# Editing a nanobody against a bacterial nucleotidyltransferase domain protein

The target is a bacterial polymerase beta nucleotidyltransferase domain-containing protein.

Target sequence: MPALDLPERHLHTLLALLKTHTPQAQVWAYGSRVNGKSHEGSDLDLVLRNPSNLSQDVPGWIELKQALQDSNLPMMVDVHQWSRLPQAFHANIEAGYVCLQV

Starting nanobody, numbered sequentially along the chain: EVQLVESGGGLVQAGGSLRLSCAASGFTVSSYFMGWYRQAPGKQRVVVASIMRSGFTAYPDSVKGRFTISRDNAKNTVYLQMNSLKPEDTAVYYCAKYDSGGYEPSHWGQGTQVTVSS

A model of the two together, with the target as the first chain:
Amino acid sequence: MPALDLPERHLHTLLALLKTHTPQAQVWAYGSRVNGKSHEGSDLDLVLRNPSNLSQDVPGWIELKQALQDSNLPMMVDVHQWSRLPQAFHANIEAGYVCLQV
Amino acid sequence: EVQLVESGGGLVQAGGSLRLSCAASGFTVSSYFMGWYRQAPGKQRVVVASIMRSGFTAYPDSVKGRFTISRDNAKNTVYLQMNSLKPEDTAVYYCAKYDSGGYEPSHWGQGTQVTVSS
């Protein structure tokens, strides 16, 4: 399993926000903070997956994005819906991710 | 007004390379998902490269390892580097800007023809 390049204090903040705003979502991190190519300014790439139906949006997405923007996290957090991502991204994300919320 | 202008297409021998450019105006390319699509005669328009706002890229298996999407934010331009070209890559190539939700193309260029001869 790849490791997430994110300081523990920021991970704690992130997990709390995910639980508050999108508790029903499976949440994966991917991209540079997972594949070993990150730096302190790298974006944090997240995808929300609806475990009941991967083709459906996750409720609470807008509220989550707003809460992340208002938080003390120092990097840009890019949150996307699995159901809306172009299909080619699914395989690339599946090739290297960390599950943050089941 | 959003505009996308593709250039760089042409005739090339199999095994050759081309670099397509997509000059964008009316928006900032790094603020949106961008993509390259292609359409062969009688076929559906299909994605061949995508780039997220974060710079994360994706490619279908048919072009993976041969095609590379990139962008130059200072020039507000998106590129498609196409290497090891095959006759089946012959198509009109389109640059696409996705909508503000980030998931569907909302604007297209006029396209640039790529023809790969054997």
């Amino acid at each position: 399993m790849p490791a997430l390049d994110l300081p523990e204090r920021h991970l704690h903040t992130l997990l709390a926000l995910l639980k508050t705003h999108t508790p029903q979502a499976q949440v994966w991190a991917y991209g540079s903070r997972v594949n070993g190519k990150s730096h302190e300014g790298s974006d944090l790439d997240l995808v929300l997956r609806n475990p009941s139906n991967l083709s459906q949006d996750v409720p609470g997405w807008i509220e989550l994005k707003q809460a992340l923007q208002d938080s003390n996290l120092p990097m840009m957090v890019d949150v996307h819906q699995w159901s809306r991502l172009p299909q080619a991204f699914h395989a690339n994300i599946e090739a290297g991710y960390v599950c943050l919320q089941v | 007004e959003v505009q996308l202008v593709e250039s760089g297409g042409g005739l090339v021998q199999a095994g050759g390379s081309l670099r397509l450019s997509c000059a964008a105006s009316g928006f900032t390319v790094s603020s949106y998902f961008m993509g390259w699509y292609r359409q062969a005669p009688g076929k559906q328009r299909v994605v061949v490269a995508s780039i997220m706002r974060s710079g994360f890229t994706a490619y279908p298996d048919s072009v993976k390892g041969r095609f590379t999407i990139s962008r130059d934010n200072a020039k507000n331009t998106v590129y498609l580097q196409m290497n090891s070209l095959k006759p089946e890559d012959t198509a009109v190539y389109y640059c696409a800007k996705y909508d503000s939700g980030g998931y569907e193309p909302s604007h297209w260029g006029q396209g640039t023809q790529v023809t790969v001869s054997s």

All structures and binding changes here are computational predictions, and none has been confirmed by measurement.

## Step 1: p.Ser50Leu/p.Met52Ile

Both edits fall in the binder's CDR2. Ser50 rests against target Phe89, while Met52 touches target Tyr30, His80, Leu85 and Phe89.

The double variant is predicted to bind less strongly, so the starting design remains the incumbent. No reliable bound structure emerges. Two branched side chains may crowd Phe89, but this step cannot separate their effects.

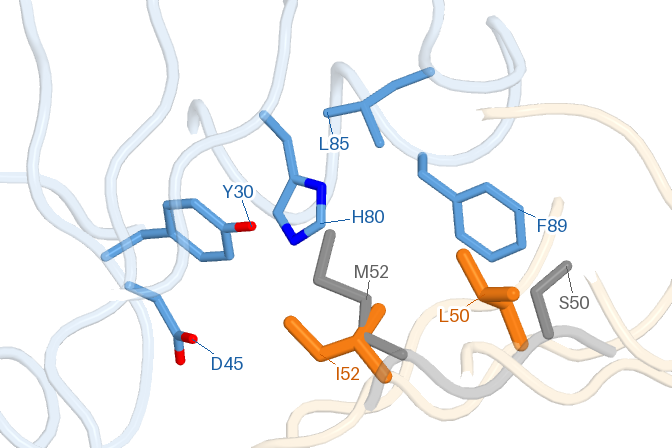
Edits p.Ser50Leu/p.Met52Ile near target Tyr30, His80 and Phe89, with old side chains gray, new ones orange and target residues blue. Dashes in these pictures mark polar contacts in a single prediction; the text follows the consensus of the predictions, so the two can differ.

## Step 2: p.Met52Leu

Binder Met52, lying among the target's three rings and Leu85, now changes alone.

This edit is predicted to strengthen binding, and the variant becomes the incumbent. Leu52 keeps target Tyr30, His80 and Phe89 but releases Leu85. Binder Phe33 loses target His80 and Leu85, and binder Lys64 loses its hydrogen bond to target Asn92. These losses do not explain the gain. Perhaps leucine, being less flexible, pays less to settle among the rings.

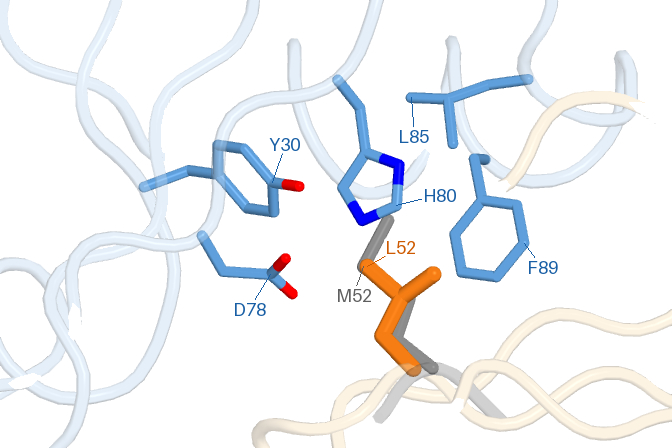
Edit p.Met52Leu among target Tyr30, His80, Leu85 and Phe89.

## Step 3: p.Gly102His

Gly102, in the binder's CDR3, has no lasting contact with the target.

Should histidine be adopted, the target is expected to be held about equally tightly, so the incumbent stays. His102 finds no stable partner either, which may explain the indifference. Binder Tyr103 gains packing and a hydrogen bond with target His80, to no evident benefit.

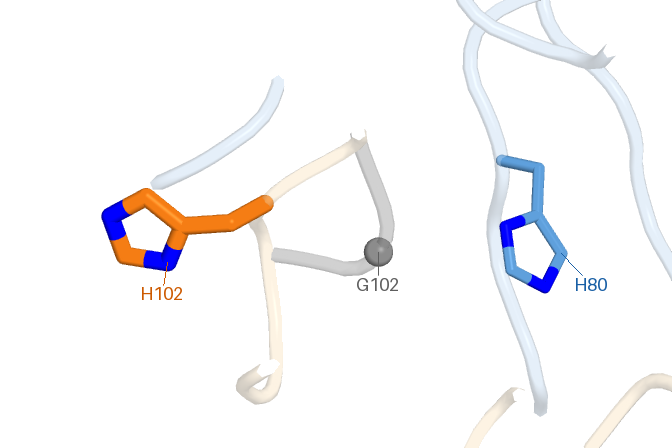
Edit p.Gly102His, shown with target His80.

## Step 4: p.Ser54Arg/p.Tyr103Asp

In CDR2, Ser54 touches target Asp43 and hydrogen-bonds to target Asp45. In CDR3, Tyr103 lies against the target's helical residues Trp61 and Arg84.

The pair makes for a far worse predicted binder and is dropped. The complex cannot be modelled with confidence. Arginine may be too long for serine's place despite the nearby acids, and aspartate gives up a broad packing surface. Either could be responsible.

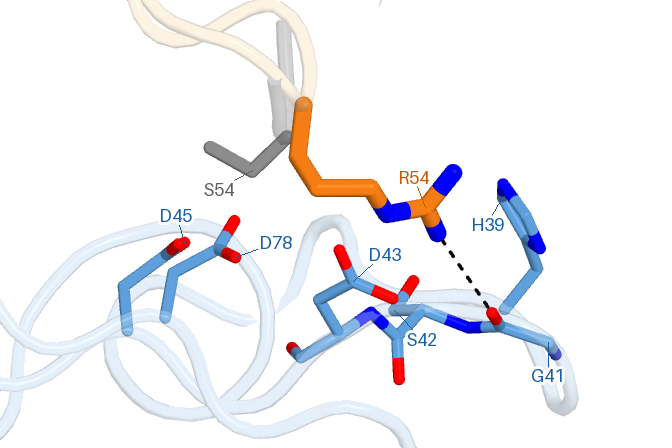
Edit p.Ser54Arg near target Asp43, Asp45 and Asp78.

## Step 5: p.Leu52Met/p.Tyr103Thr

Binder Leu52, against target Tyr30, His80 and Phe89, reverts to methionine. Binder Tyr103, against target Trp61 and Arg84, shrinks to threonine.

Once both edits are made, the binder is expected to grip about as tightly as the incumbent, which is retained. Met52 touches target Tyr30, Leu85 and Phe89, and Thr103 touches target Arg84 and Leu85. Binder Phe33 and Val47 gain packing, but binder Arg53 loses its salt bridge to target Asp43 and its contact with Met76, and binder Thr57 loses a backbone hydrogen bond to target Asn92. Gains and losses plausibly cancel.

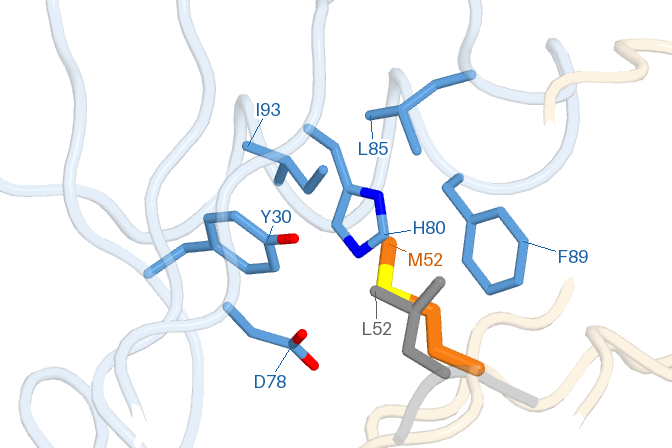
Edit p.Leu52Met among target Tyr30, His80, Leu85 and Phe89.

## Step 6: p.Leu52Arg

A long, charged side chain replaces the binder leucine that meets target Tyr30, His80 and Phe89.

The predicted call is sharply reduced binding, and Leu52 stays. No dependable bound arrangement is found. Burying a charge among these rings probably costs more than the target's nearby aspartates can repay.

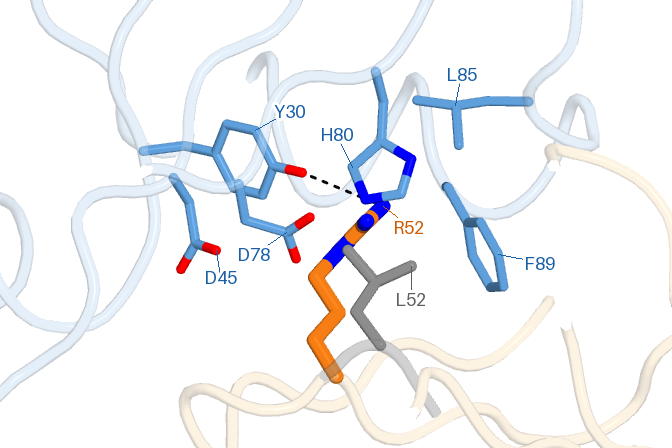
Edit p.Leu52Arg with target Tyr30, Asp45, Asp78, His80 and Phe89.

## Step 7: p.Gly101Ser

Gly101, in CDR3, only grazes target Trp61 and Lys65.

The serine variant is expected to bind more strongly, and it becomes the incumbent. Ser101 settles against Trp61, binder Phe33 regains target His80, and binder Tyr103 gains a hydrogen bond to target Asp57. Serine adds a little surface and restricts the backbone more than glycine does, which may steady the loop.

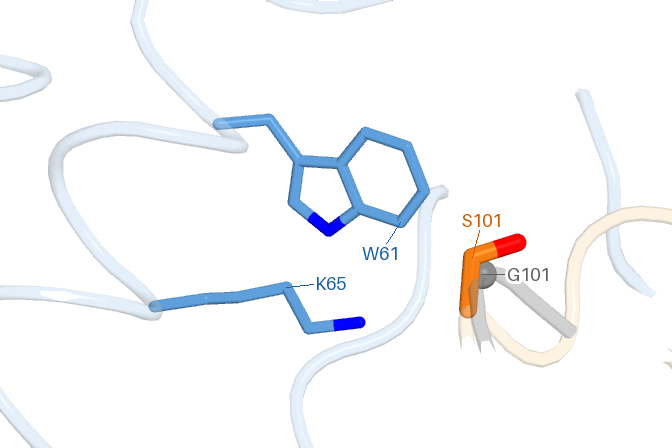
Edit p.Gly101Ser beside target Trp61 and Lys65.

## Step 8: p.Leu52Ile

Binder Leu52, still touching target Tyr30, His80 and Phe89, is exchanged for its isomer.

Computation predicts much weaker binding, so the incumbent stands. Ile52 reaches only Phe89, and binder Tyr103 loses its hydrogen bonds to target Asp57 and Arg84. With size and hydrophobicity nearly unchanged, shape is the likely cause: isoleucine branches next to the backbone, whereas leucine and methionine do not.

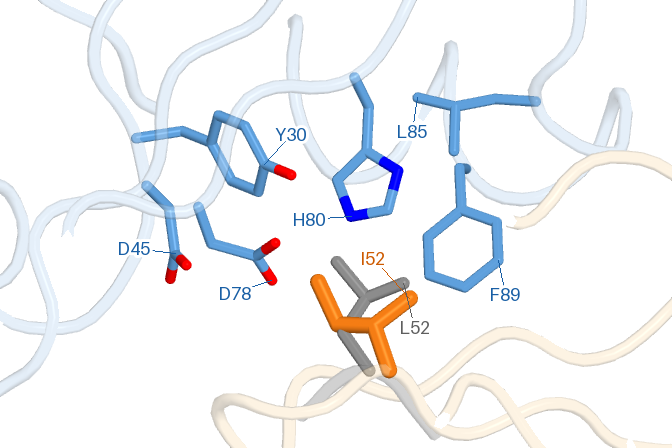
Edit p.Leu52Ile among target Tyr30, His80 and Phe89.

## Step 9: p.Thr57Ser/p.Tyr103Val

Binder Thr57, in CDR2, makes a backbone hydrogen bond to target Asn92. Binder Tyr103 lies against target Asp57, Trp61 and Arg84, hydrogen-bonding to both charged residues.

Should this pair be adopted, the target is predicted to be held far more weakly, so neither edit is kept. There is no trustworthy structure to inspect. Valine lacks tyrosine's reach and hydroxyl, and serine might loosen CDR2, but the blame cannot be divided.

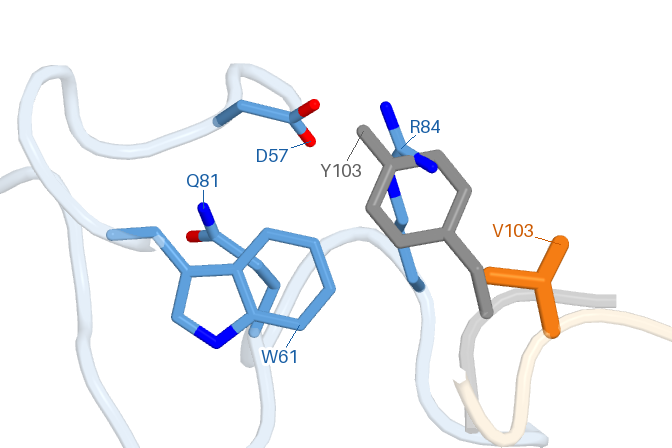
Edit p.Tyr103Val near target Asp57, Trp61 and Arg84.

## Step 10: p.Phe33Met/p.Pro105Val

Phe33, in CDR1, contacts target His80, Leu85, Pro86 and Phe89. Pro105, in CDR3, has no persistent target contact.

These edits make for a worse binder in the prediction and are discarded. Met33 keeps only Pro86 and Phe89, Val105 finds no partner, and binder Tyr103 loses its hydrogen bonds to target Asp57 and Arg84. A flat ring may cover this patch better, or proline may help shape CDR3, or both.

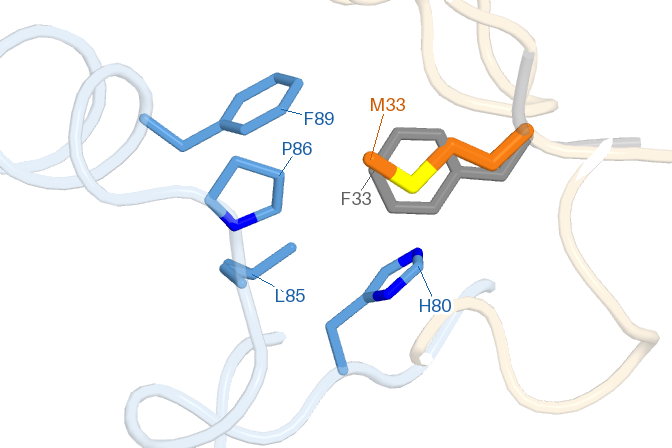
Edit p.Phe33Met against target His80, Leu85, Pro86 and Phe89.

## Step 11: p.Ala58Met

The methyl group of Ala58, in CDR2, sits against the target's helical residues Ala88 and Phe89.

With methionine in place, the modelled grip is far looser than the incumbent's, and alanine stays. The binder shifts, bringing Met58 against target Phe89, Asn92 and Ile93. Binder Val47 and Tyr59 gain contacts, but binder Phe33 loses target Pro86 and Phe89, and binder Leu52 loses target His80. The longer side chain seems to lever the central contacts apart.

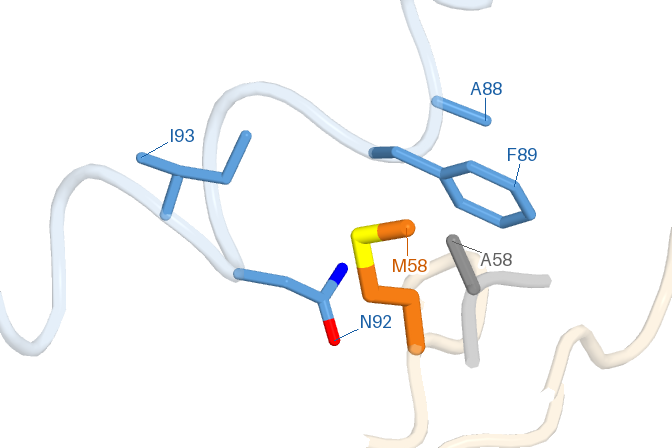
Edit p.Ala58Met beside target Ala88, Phe89, Asn92 and Ile93.

## Step 12: p.Phe56Tyr/p.Tyr103Ile

Phe56, in CDR2, spans the target's loop residues Tyr30 and Gly31 and its helical Phe89, Asn92 and Ile93. Binder Tyr103 engages target Asp57, Trp61 and Arg84.

The predicted call is enhanced binding, and both edits enter the incumbent. Tyr56 preserves the ring's packing and adds hydrogen bonds to the target backbone at Asn92 and Ile93. Ile103 still touches Trp61 and Arg84, without tyrosine's hydrogen bonds, and binder Ser100 gains a backbone hydrogen bond to target Lys65. The added hydroxyl is a plausible source of the gain, though neither edit is isolated.

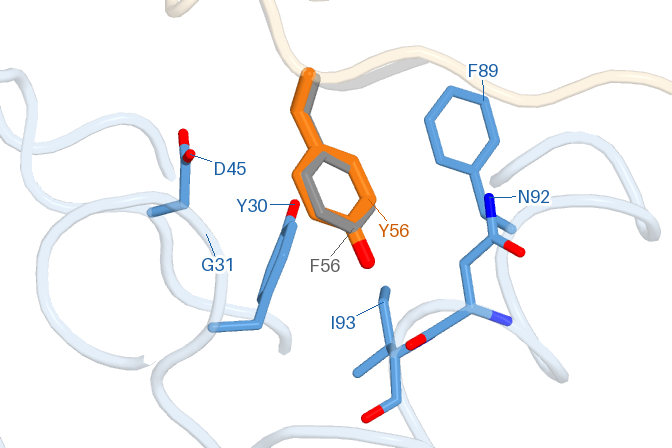
Edit p.Phe56Tyr among target Tyr30, Gly31, Phe89, Asn92 and Ile93.

## Step 13: p.Ser50Ile

Binder Ser50, resting on target Phe89, takes a larger, hydrophobic side chain.

This variant is expected to bind much less strongly and is set aside. It yields no credible complex. Together with the leucine tried in step 1, this suggests that there is little room beside Phe89, however inviting its ring looks for hydrophobic packing.

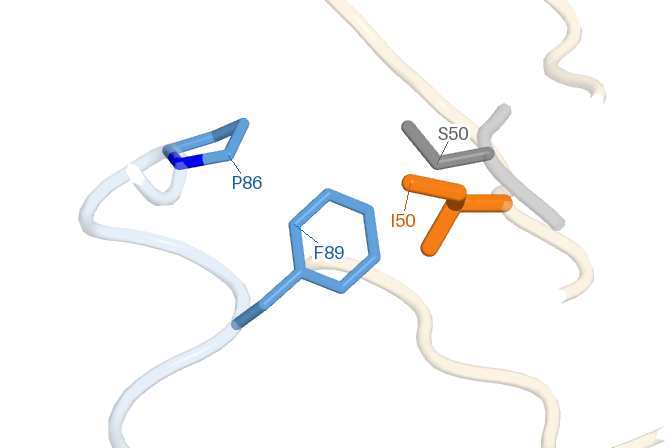
Edit p.Ser50Ile next to target Pro86 and Phe89.

## Step 14: p.Arg53His

Arg53, in CDR2, forms a salt bridge with target Asp43 and lies along target Met76 and Asp78.

Histidine is predicted to weaken binding greatly, so arginine stays. The variant cannot be placed reliably on the target. Shorter and mostly uncharged at neutral pH, histidine is probably a poor match for this acidic patch.

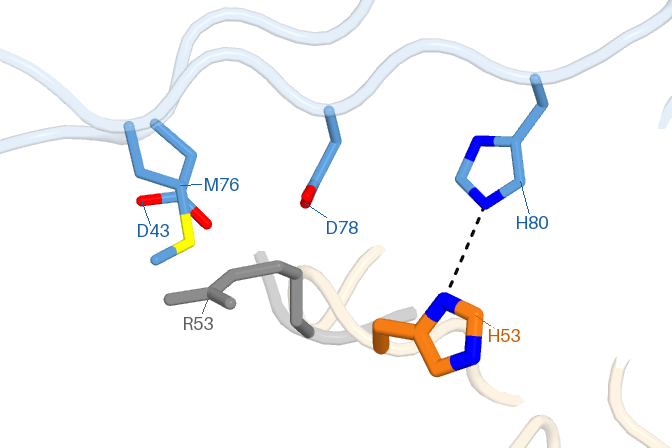
Edit p.Arg53His near target Asp43, Met76 and Asp78.

## Step 15: p.Phe33Met/p.Tyr56Met

Two binder rings become flexible chains. Phe33 touches target His80, Pro86 and Phe89, while Tyr56 bridges target Tyr30 and Gly31 to Phe89, Asn92 and Ile93.

Should both edits be adopted, the computed hold on the target is far weaker, so the incumbent is kept. Met33 retains only Pro86. Met56 retains Tyr30, Phe89 and Asn92, without the hydrogen bonds. Binder Leu52 also loses target His80, and binder Ser54 loses target Asp43 and Asp45. One or both rings may therefore help seat their neighbours.

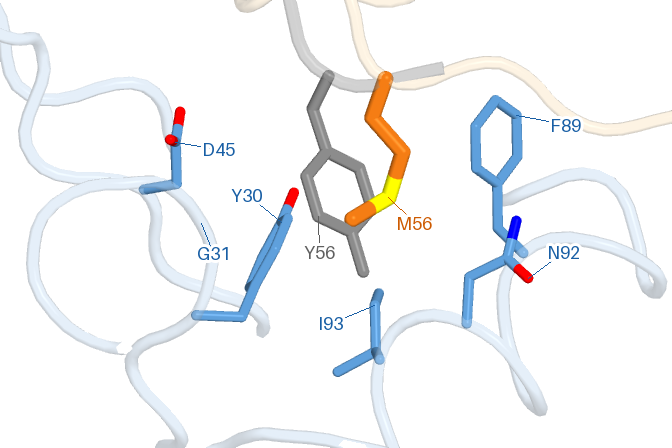
Edit p.Tyr56Met among target Tyr30, Phe89, Asn92 and Ile93.

## Step 16: p.Tyr56Phe/p.Ser101Gly

Both binder positions revert to their starting residues. Tyr56 hydrogen-bonds to the target backbone at Asn92 and Ile93, while Ser101 now only brushes target Trp61 and Lys65.

After these reversions, the binder is expected to grip far more loosely than the incumbent, which stays. Phe56 keeps the packing but loses the hydrogen bonds, and Gly101 skims target Trp61, Lys65 and Arg84. Binder Ser100 loses its bond to Lys65, and binder Ile103 leaves Trp61. The missing hydroxyl at position 56 and a more mobile CDR3 may both contribute.

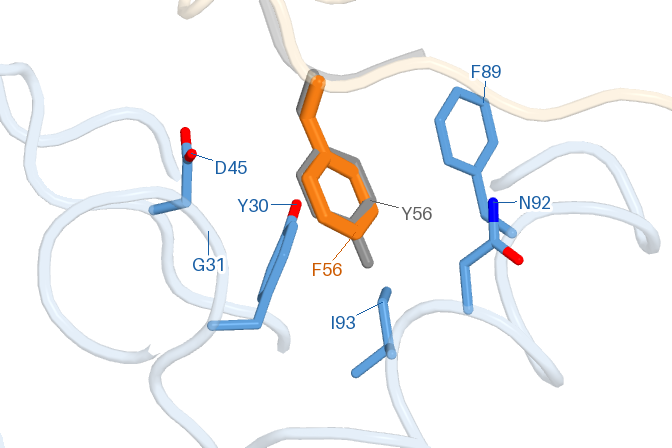
Edit p.Tyr56Phe among target Tyr30, Phe89, Asn92 and Ile93.

## The final design and what the target wants

The best design comes from step 12 and carries p.Met52Leu/p.Phe56Tyr/p.Gly101Ser/p.Tyr103Ile. It is predicted to bind far better than the start, with a confidently modelled interface.

Final sequence: EVQLVESGGGLVQAGGSLRLSCAASGFTVSSYFMGWYRQAPGKQRVVVASILRSGYTAYPDSVKGRFTISRDNAKNTVYLQMNSLKPEDTAVYYCAKYDSSGIEPSHWGQGTQVTVSS

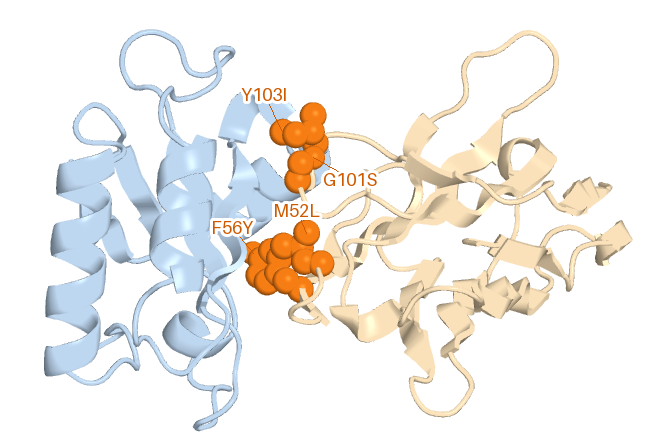
The final complex, with the target pale blue, the binder pale orange and side chains that differ from the start as orange spheres.

The predictions favor a close fit around target Phe89, which binder positions 33, 50, 52, 56 and 58 all touch. Leucine is preferred at 52, and small residues at 50 and 58. Rings appear best at 33 and 56, with tyrosine at 56 able to bond to the target backbone, although that evidence comes from paired edits.

Facing the target's aspartates, the predictions favor the long, positive Arg53 and, less certainly, the small, polar Ser54. In CDR3 they prefer serine to glycine at 101. Binder position 103 accommodates tyrosine or isoleucine against target Trp61 and Arg84, but it is never edited alone, so its preference remains open.

The binder changes to avoid, on these predictions, are added bulk at 50 or 58, arginine or branching next to the backbone at 52, loss of the long cation at 53, and removal of the rings at 33 and 56 together.